Interviewer: The starting design is an antibody Fv against a Mop domain-containing protein from an unclassified Hydrogenophaga, with each chain numbered sequentially.

Target: MVWVQLRTPGGASLTASVTRESADLLGLAPGLEVLALCKATAVTVLSAARVATAVKGDAAAQRCSLEGRVERVAKGADRDEVVLALEVGGHWVGFAPHPSTARVGSRAVATMPYAAFVVGLVG

Starting design: VH: EVQLVESGGGLVQPGRSLTLSCGASGFTFSDKAMHWVRQAPGKGLEWVSGINDDGSDTGYADSVKGRFIISRDNAKNSLYLHMRSLTAEDTALYYCAKGQGFLLNHFRNIDYWGQGTLVTVSS VL: QSVLTQPPSVSAAPGQKVAISCSGSTSNIGSRHVSWYQQFPGTAPKLLLYDNFNRPSGIPDRFSGSKSGTSATLGITGLQTGDEAVYFCSTWDDSLDAGLFGGGTKLTVL

Predicted starting complex, target first:
């Protein structure tokens, strides 16, 4: 497995875990523009209070952590879909498990495994 | 425009106490982690203490643990450092520093610094 | 004093390039993102790079960053006399539960 460090146009930092074969086939190298796709269902949104004690360093946990503020909430049966405006810029979608305190304006962290990303070429 | 204005520095005798203040403007103070960073004359930067956005999480460098207390008053947009049992090693320019996000351990992003307030500990 | 190790000084001629290293451990650079700060004499530090390689608005692309294992590198190309400053790396240490700065690297443009 190869860890690929990515920067979004909004300035967020991500790490994707890909196979060496995929990295070689895609010709991944520093400076290459790529698409990084992550299913929203792989993204867990946690309140700031829960995250302050639970979040380890990204590499140790093999999970990305993105600080943000709730911009939109769509209520669901067993979890809520949450759109975050990221602190560094851009938007991220994930799910807050019930019980949820997510409401517009509240602080939250989106967390997702490195393995949840699919990386592809632009074009 | 983000502004951070430190005050409360001065000449103090060893063993005495001093409280530093930082007035913040140009951003939502209650949404951001804040830090104190010091620089002894002719020396490098040393992280002293940090506090998350709501004050529920604080951290201290080993050199100041048990002697210094960081606090914030979000209603007054103010950050404080209460320093006790001062020694000559505490002589430094003390910077108020703004985190980009709300978590203490996402320390990587001090995006704005004040001008600093000088503390001199001398007989 | 500095858990993060930087060379005390580097120098190169205008138009050349330099690299400034920052060495740490698995509890800091190996686990956390690195930022870099630029400090001119008599002024407060300024954020130069965050999250290992990201430039804030207003920082030209001749400043670059990278990280490998427990080491980080600041690269500066097209050196200008206005780049003379001290450069600090910074990160969080999970073992110490504390913020860290490197000892700083003084860049001289000759």
């Amino acid at each position: 497995m190869v860890w690929v460090q990515l920067r979004t146009p909004g300035g967020a930092s991500l790490t994707a875990s890909v196979t060496r074969e995929s990295a070689d086939l895609l010709g991944l190298a520093p400076g290459l523009e790529v698409l990084a796709l992550c299913k929203a269902t792989a993204v867990t949104v946690l309140s700031a209070a829960r995250v302050a004690t639970a979040v380890k360093g990204d590499a140790a946990a093999q999970r990305c952590s993105l600080e943000g503020r709730v911009e939109r909430v769509a209520k669901g049966a067993d979890r809520d879909e949450v759109v975050l405006a990221l602190e560094v810029g851009g938007h991220w979608v994930g799910f807050a498990p019930h019980p949820s305190t997510a409401r517009v304006g509240s602080r939250a962290v989106a967390t997702m495994p490195y393995a949840a990303f699919v990386v592809g070429l632009v074009g | 425009e983000v502004q951070l204005v430190e005050s409360g520095g001065g000449l103090v005798q060893p063993g005495r106490s001093l409280t530093l203040s930082c007035g913040a403007s140009g951003f939502t103070f209650s949404d951001k982690a804040m830090h104190w960073v010091r620089q002894a004359p002719g020396k490098g930067l040393e992280w002293v203490s940090g506090i998350n956005d709501d004050g529920s999480d604080t951290g201290y460098a080993d050199s100041v643990k048990g002697r210094f207390i960081i606090s914030r008053d979000n209603a007054k947009n103010s950050l404080y450092l209460h320093m006790r049992s001062l020694t000559a090693e505490d002589t430094a320019l003390y910077y108020c520093a703004k985190g980009q996000g709300f978590l203490l351990n996402h320390f990587r992003n001090i995006d704005y610094w004040g001008q600093g307030t000088l503390v001199t500990v001398s007989s | 004093q500095s858990v993060l190790t930087q060379p005390p000084s580097v120098s190169a001629a205008p138009g050349q390039k330099v690299a400034i290293s920052c060495s740490g451990s698995t509890s800091n650079i190996g686990s956390r993102h690195v930022s870099w700060y630029q400090q001119f004499p008599g002024t407060a530090p300024k954020l130069l790079l965050y999250d290992n390689f990201n430039r804030p608005s207003g920082i030209p692309d001749r400043f670059s960053g990278s990280k490998s294992g427990t080491s980080a590198t600041l690269g500066i190309t097209g050196l200008q006399t206005g780049d003379e400053a001290v450069y600090f790396c910074s990160t969080w240490d999970d073992s110490l539960d504390a913020g860290l700065f490197g000892g700083g690297t003084k860049l001289t443009v000759l």

How does it sit?

Designer: Heavy Phe102, Leu103 and His106 gather around target Glu67, with salt bridges to target Arg69, Glu87 and Arg107 nearby. The light chain meets target Arg7, Ser13, Gly57 and Asp58. Every structure and outcome here is computed, and none is measured.

Interviewer: What about leucine in place of light Gly30, which grazes target Ala59?

Designer: Predicted affinity holds steady, so glycine stays. Leucine reaches target Trp3, but that contact alone seems to add little.

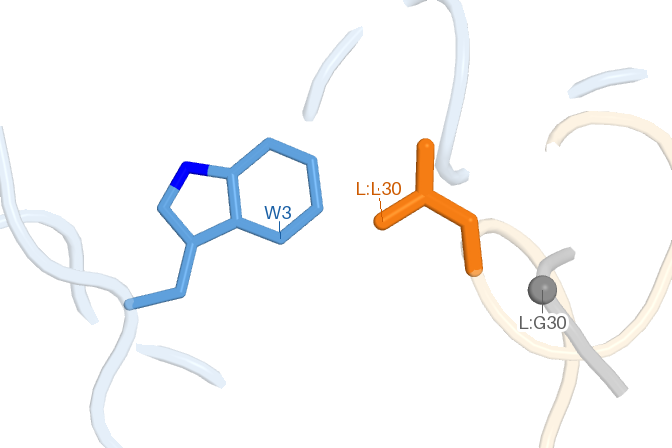
Leucine in place of light Gly30 near target Trp3, with old side chains gray, new ones orange and target residues blue. Each close-up shows one of several predicted models, with close polar atoms joined by dashes; only those that persist from model to model count as bonds in the text.

Interviewer: The next trial puts glutamate in place of heavy Asp31, leucine in place of heavy His106 and valine in place of light Asp94. The old residues respectively pair with target Arg69, hydrogen-bond to Glu67 and brush Gly57.

Designer: That is a predicted loss, and the set is dropped. The modelled placement is too uncertain to show why.

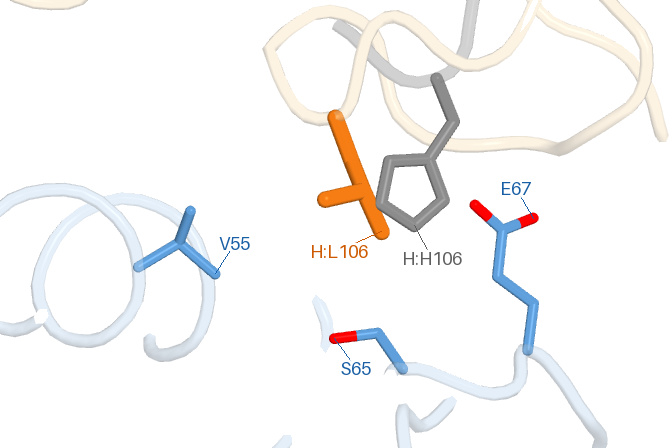
Leucine in place of heavy His106, with target Val55, Ser65 and Glu67.

Interviewer: And lysine in place of light Ser31, whose backbone bonds to that of target Asp58?

Designer: It underperforms in silico, so serine stays. A long, charged side chain may fit poorly there, though no reliable structure supports that guess.

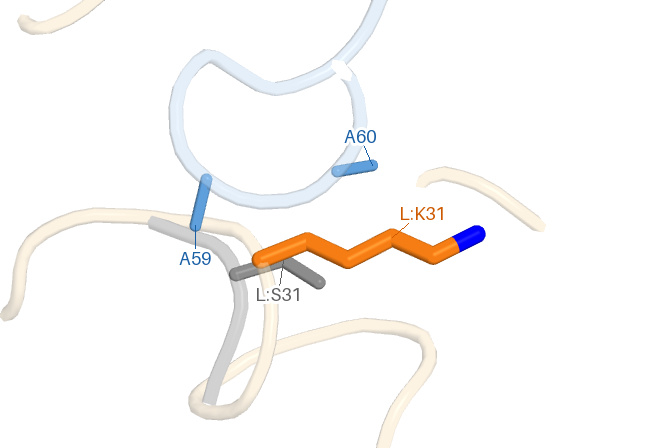
Lysine in place of light Ser31, with target Ala59 and Ala60.

Interviewer: Take lysine in place of light Tyr50, arginine in place of light Asp51 and tyrosine in place of light Phe53. Tyr50 skims target Gly11, Asp51 bonds to target Ser13, and Phe53 lies against target Gln5, Leu6 and Arg7.

Designer: Predicted affinity falls steeply, and none is kept. The binding arrangement is unresolved, but added positive charge near target Arg7 could be repulsive.

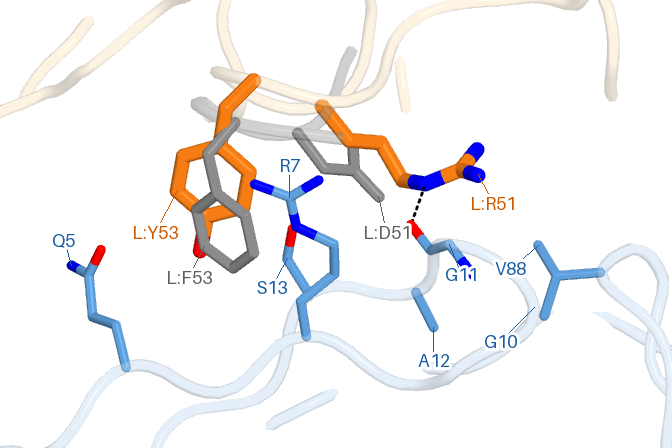
Tyrosine in place of light Phe53 and arginine in place of light Asp51, with target residues including Gln5, Arg7 and Ser13.

Interviewer: What of arginine in place of heavy Lys32, serine in place of heavy Gly101 and alanine in place of light Ser31? The originals respectively pair with target Glu87, graze Glu67 and bond to Asp58's backbone.

Designer: They are expected to reduce affinity and are set aside. With no dependable model of the complex, the cause stays open.

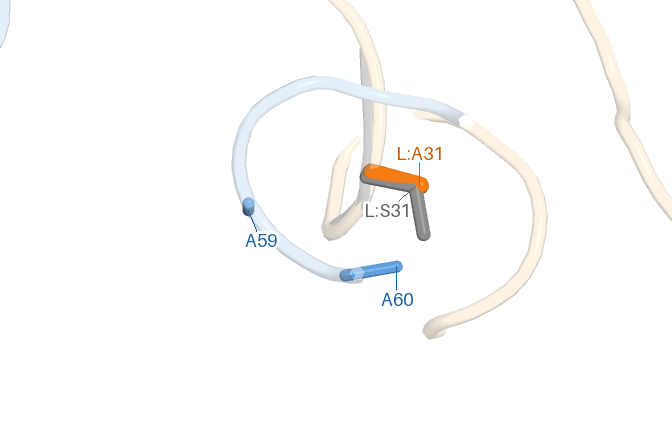
Alanine in place of light Ser31, laid onto the earlier design's pose, with target Ala59 and Ala60.

Interviewer: Suppose leucine in place of heavy His106, leucine in place of light Gly30 and valine in place of light Asp94 come together. Histidine bonds to target Glu67, while the others skim target Ala59 and Gly57.

Designer: A predicted gain makes this the best design so far. Heavy Leu106 rests against target Ser65 and Glu67. Light Leu30 nestles among target Trp3, Gln62 and Tyr114, while light Val94 meets target Gly57 and Ala60, and both add backbone hydrogen bonds. This plausibly outweighs losing the salt bridge from heavy Lys32 to target Glu87. All three have appeared before without a gain, so the combination seems to matter.

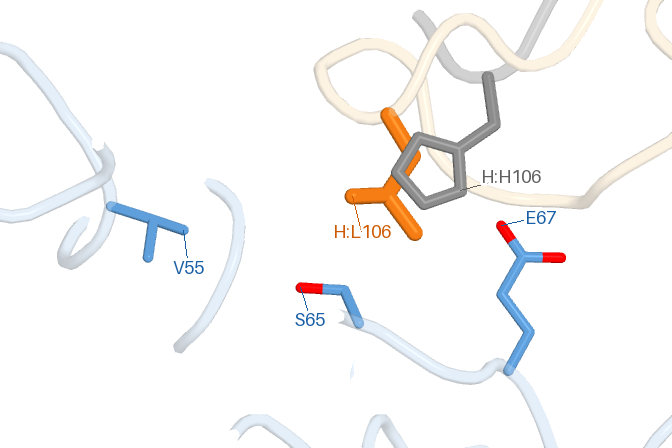
Leucine in place of heavy His106, beside target Val55, Ser65 and Glu67.

Interviewer: Next comes phenylalanine in place of heavy Asn105, which brushes target Val51, Ala52 and Val55, with lysine in place of heavy Leu106, which contacts target Ser65 and Glu67.

Designer: The pair brings a large predicted loss and is discarded. No trustworthy placement emerges. Burying lysine's charge might be costly even near a glutamate, but either replacement could be responsible.

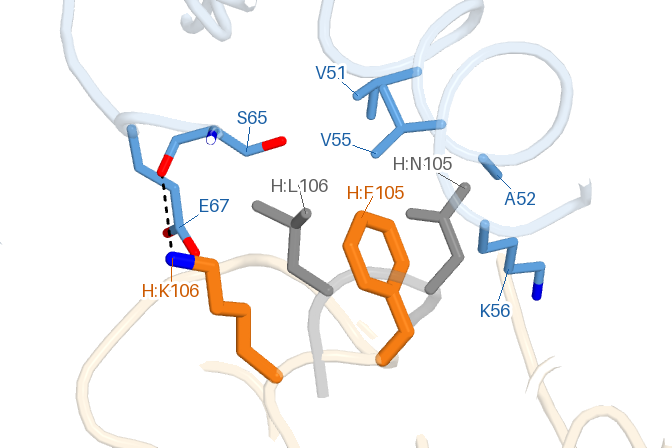
Phenylalanine in place of heavy Asn105 and lysine in place of heavy Leu106, with target residues including Val55, Ser65 and Glu67.

Interviewer: How about aspartate in place of light Phe53, which leans on target Arg7 and makes a backbone hydrogen bond with it?

Designer: Predicted affinity rises, and aspartate is carried forward. It forms a salt bridge with target Arg7. As the only replacement, it earns the credit, probably because a complementary charge suits this arginine better than an aromatic ring does.

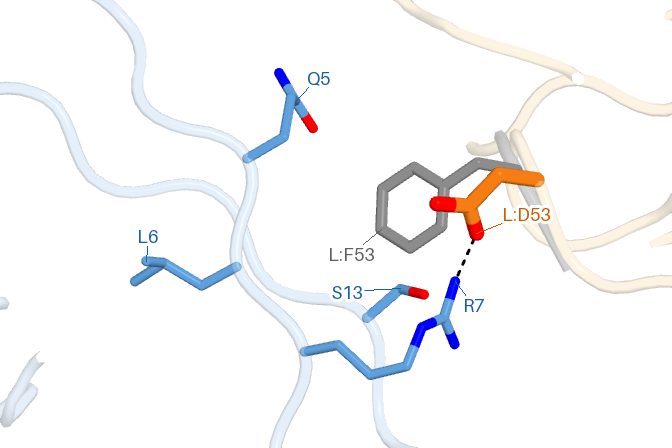
Aspartate in place of light Phe53, with target Gln5, Leu6, Arg7 and Ser13.

Interviewer: Consider asparagine in place of heavy Asp31, glutamate in place of heavy Asp57 and phenylalanine in place of light Val94. Asp31 now only grazes target Arg69, Asp57 touches target Ala52 and pairs with Lys56, and Val94 holds target Gly57, Ala60 and Ala61.

Designer: This underperforms badly in silico and goes no further. Heavy Asn31 bonds to target Arg69, but heavy Glu57 lacks the salt bridge, light Phe94 loses the backbone bond, and light Leu30 leaves its aromatic patch. The bulky ring may push the light chain out of position.

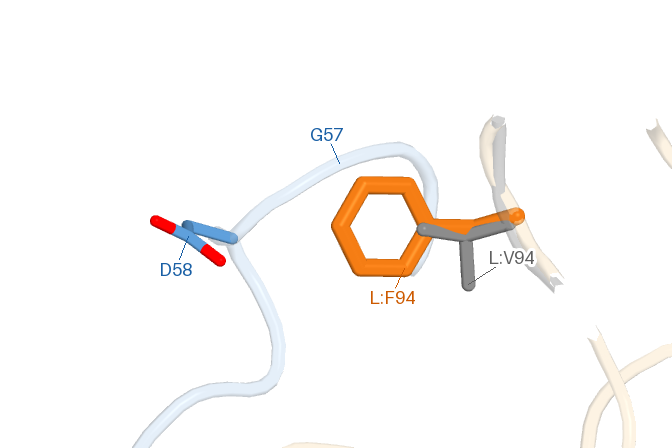
Phenylalanine in place of light Val94, with the old binder laid onto the new pose, near target Gly57 and Asp58.

Interviewer: And tyrosine in place of heavy Gly101, which skims target Glu67, plus glutamine in place of heavy Leu106, now against target Ser65 and Val109?

Designer: Predicted affinity hardly moves, so neither is adopted. Tyrosine lies against target Glu67 and Val88, and glutamine hydrogen-bonds to target Ser65. The new contacts may merely offset leucine's lost packing.

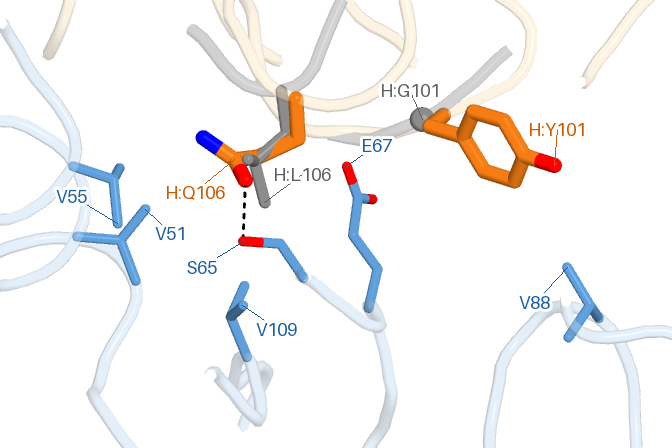
Glutamine in place of heavy Leu106 and tyrosine in place of heavy Gly101, with target residues including Ser65, Glu67 and Val88.

Interviewer: What about glutamate in place of heavy Asp31, at the edge of target Arg69, and asparagine in place of heavy Leu103? That leucine touches target Ala48, Val51 and Val109 and bonds through its backbone to Glu67.

Designer: It is a draw in silico, leaving the best design so far unchanged. Glutamate pairs with target Arg69, while asparagine keeps the backbone bond but gives up the hydrophobic contacts. The effects may cancel.

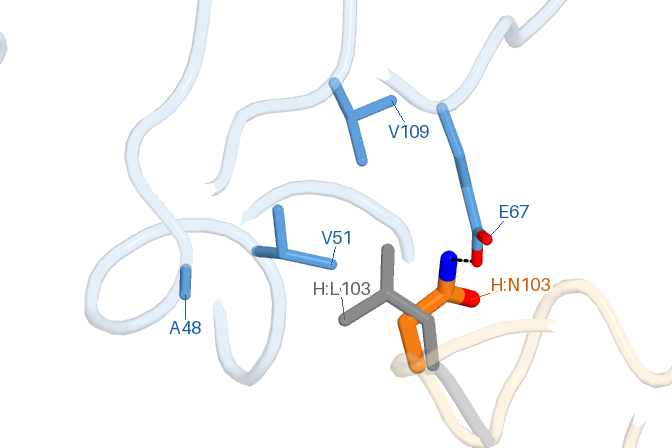
Asparagine in place of heavy Leu103, with target Ala48, Val51, Glu67 and Val109.

Interviewer: Another trial combines glutamate in place of heavy Asp31, tyrosine in place of heavy Asn105 and aspartate in place of light His33. Asp31 grazes target Arg69, Asn105 brushes the helix around target Val55, and His33 bonds to target Ser13's backbone.

Designer: These are expected to enhance affinity, and all three stay. Tyrosine covers target Val55 and Lys56, aspartate hydrogen-bonds to target Ser13, and glutamate makes little contact. Fuller coverage of the helix is a plausible reason, though no replacement is isolated.

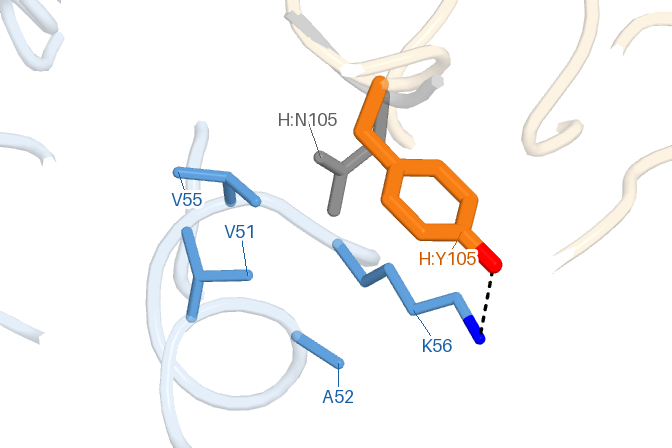
Tyrosine in place of heavy Asn105, with target Val51, Ala52, Val55 and Lys56.

Interviewer: What happens with arginine in place of each of heavy Gly99, Gln100 and Asn109, none of which steadily touches the target?

Designer: Predicted affinity stays level, and they are not retained. Heavy Arg99 pairs with target Glu67 and heavy Arg100 with target Glu87, while heavy Arg109 finds no partner. Heavy Asp57's bridge to target Lys56 and some packing disappear, perhaps erasing the benefit.

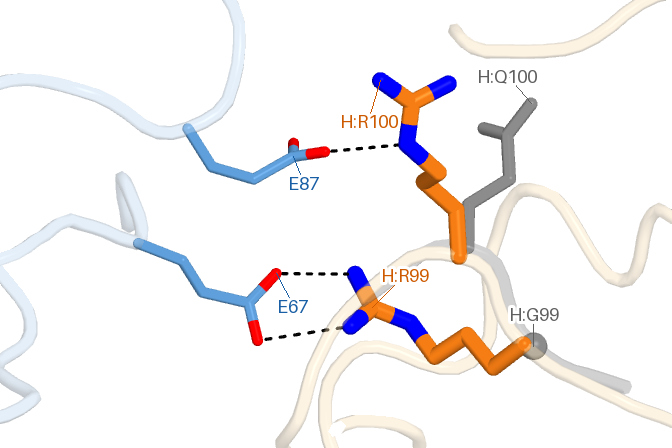
Arginines in place of heavy Gly99 and Gln100, with target Glu67 and Glu87.

Interviewer: Take glutamate in place of heavy Gly101, phenylalanine in place of heavy Leu106 and phenylalanine in place of light Ser95. Glycine skims target Glu67, leucine contacts target Val55, Ser65 and Glu67, and serine bonds to target Asp58.

Designer: Predicted affinity falls, so the set is dropped. Heavy Glu101 crowds the like-charged target Glu67, heavy Phe106 trades target Val55 for Val109, and light Phe95 forfeits the hydrogen bond. Repulsion and the missing bond probably both contribute.

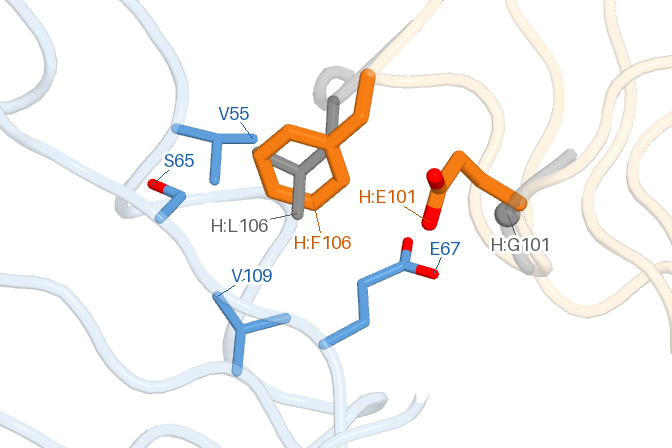
Phenylalanine in place of heavy Leu106 and glutamate in place of heavy Gly101, with target Val55, Ser65, Glu67 and Val109.

Interviewer: And methionine in place of heavy Leu104, which has no lasting target contact, with methionine in place of light Asn54, which rests on target Arg7?

Designer: The pair outperforms in silico and is kept. Light Met54 still rests on target Arg7, heavy Met104 remains without a partner, and light Asp97 regains a salt bridge to target Lys56. These contacts do not clearly explain the gain.

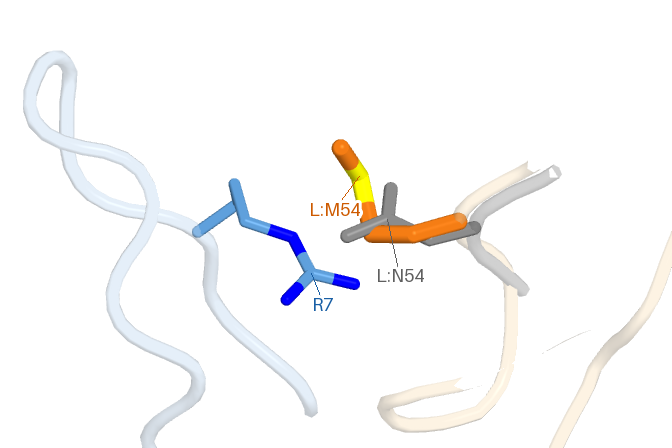
Methionine in place of light Asn54, with target Arg7.

Interviewer: Which design is best overall?

Designer: That one, with predicted affinity far above the start and a confidently modelled interface.

Final design: VH: EVQLVESGGGLVQPGRSLTLSCGASGFTFSEKAMHWVRQAPGKGLEWVSGINDDGSDTGYADSVKGRFIISRDNAKNSLYLHMRSLTAEDTALYYCAKGQGFLMYLFRNIDYWGQGTLVTVSS VL: QSVLTQPPSVSAAPGQKVAISCSGSTSNILSRDVSWYQQFPGTAPKLLLYDNDMRPSGIPDRFSGSKSGTSATLGITGLQTGDEAVYFCSTWDVSLDAGLFGGGTKLTVL

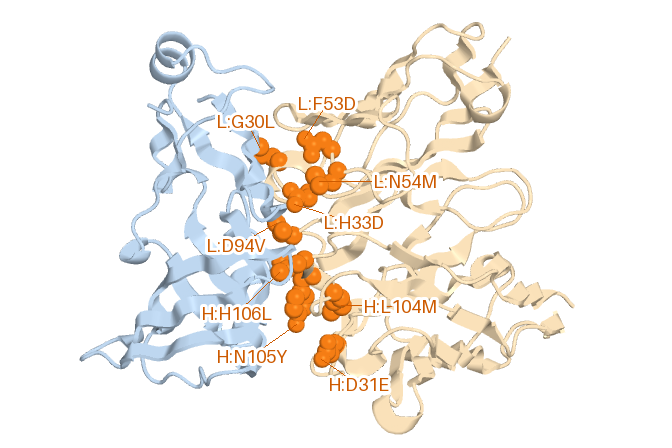
The final complex, with the target pale blue, the binder pale orange and side chains that differ from the start as orange spheres.

Interviewer: What does this target want from a binder?

Designer: The predictions favor acidic side chains facing its basic ones: light Asp51 and Asp53 at target Arg7, heavy Asp53 and Asp54 at target Arg107, heavy Glu31 at target Arg69, and heavy Asp57 and light Asp97 at target Lys56. Only light Asp53 is tested alone.

They also favor hydrophobic packing. Heavy Phe102, Leu103, Tyr105 and Leu106 cover the surface from target Val55 to Glu67, light Leu30 sits by target Trp3 and Tyr114, and compact light Val94 meets target Gly57. Small polar residues suit light positions 31, 33 and 95.

They disfavor lysine at light 31 and, less certainly because replacements come in groups, positive charge near target Arg7, an acid beside target Glu67, lysine at heavy 106, and bulky rings at light 94 or 95. New contacts seem to help most when the existing ones survive.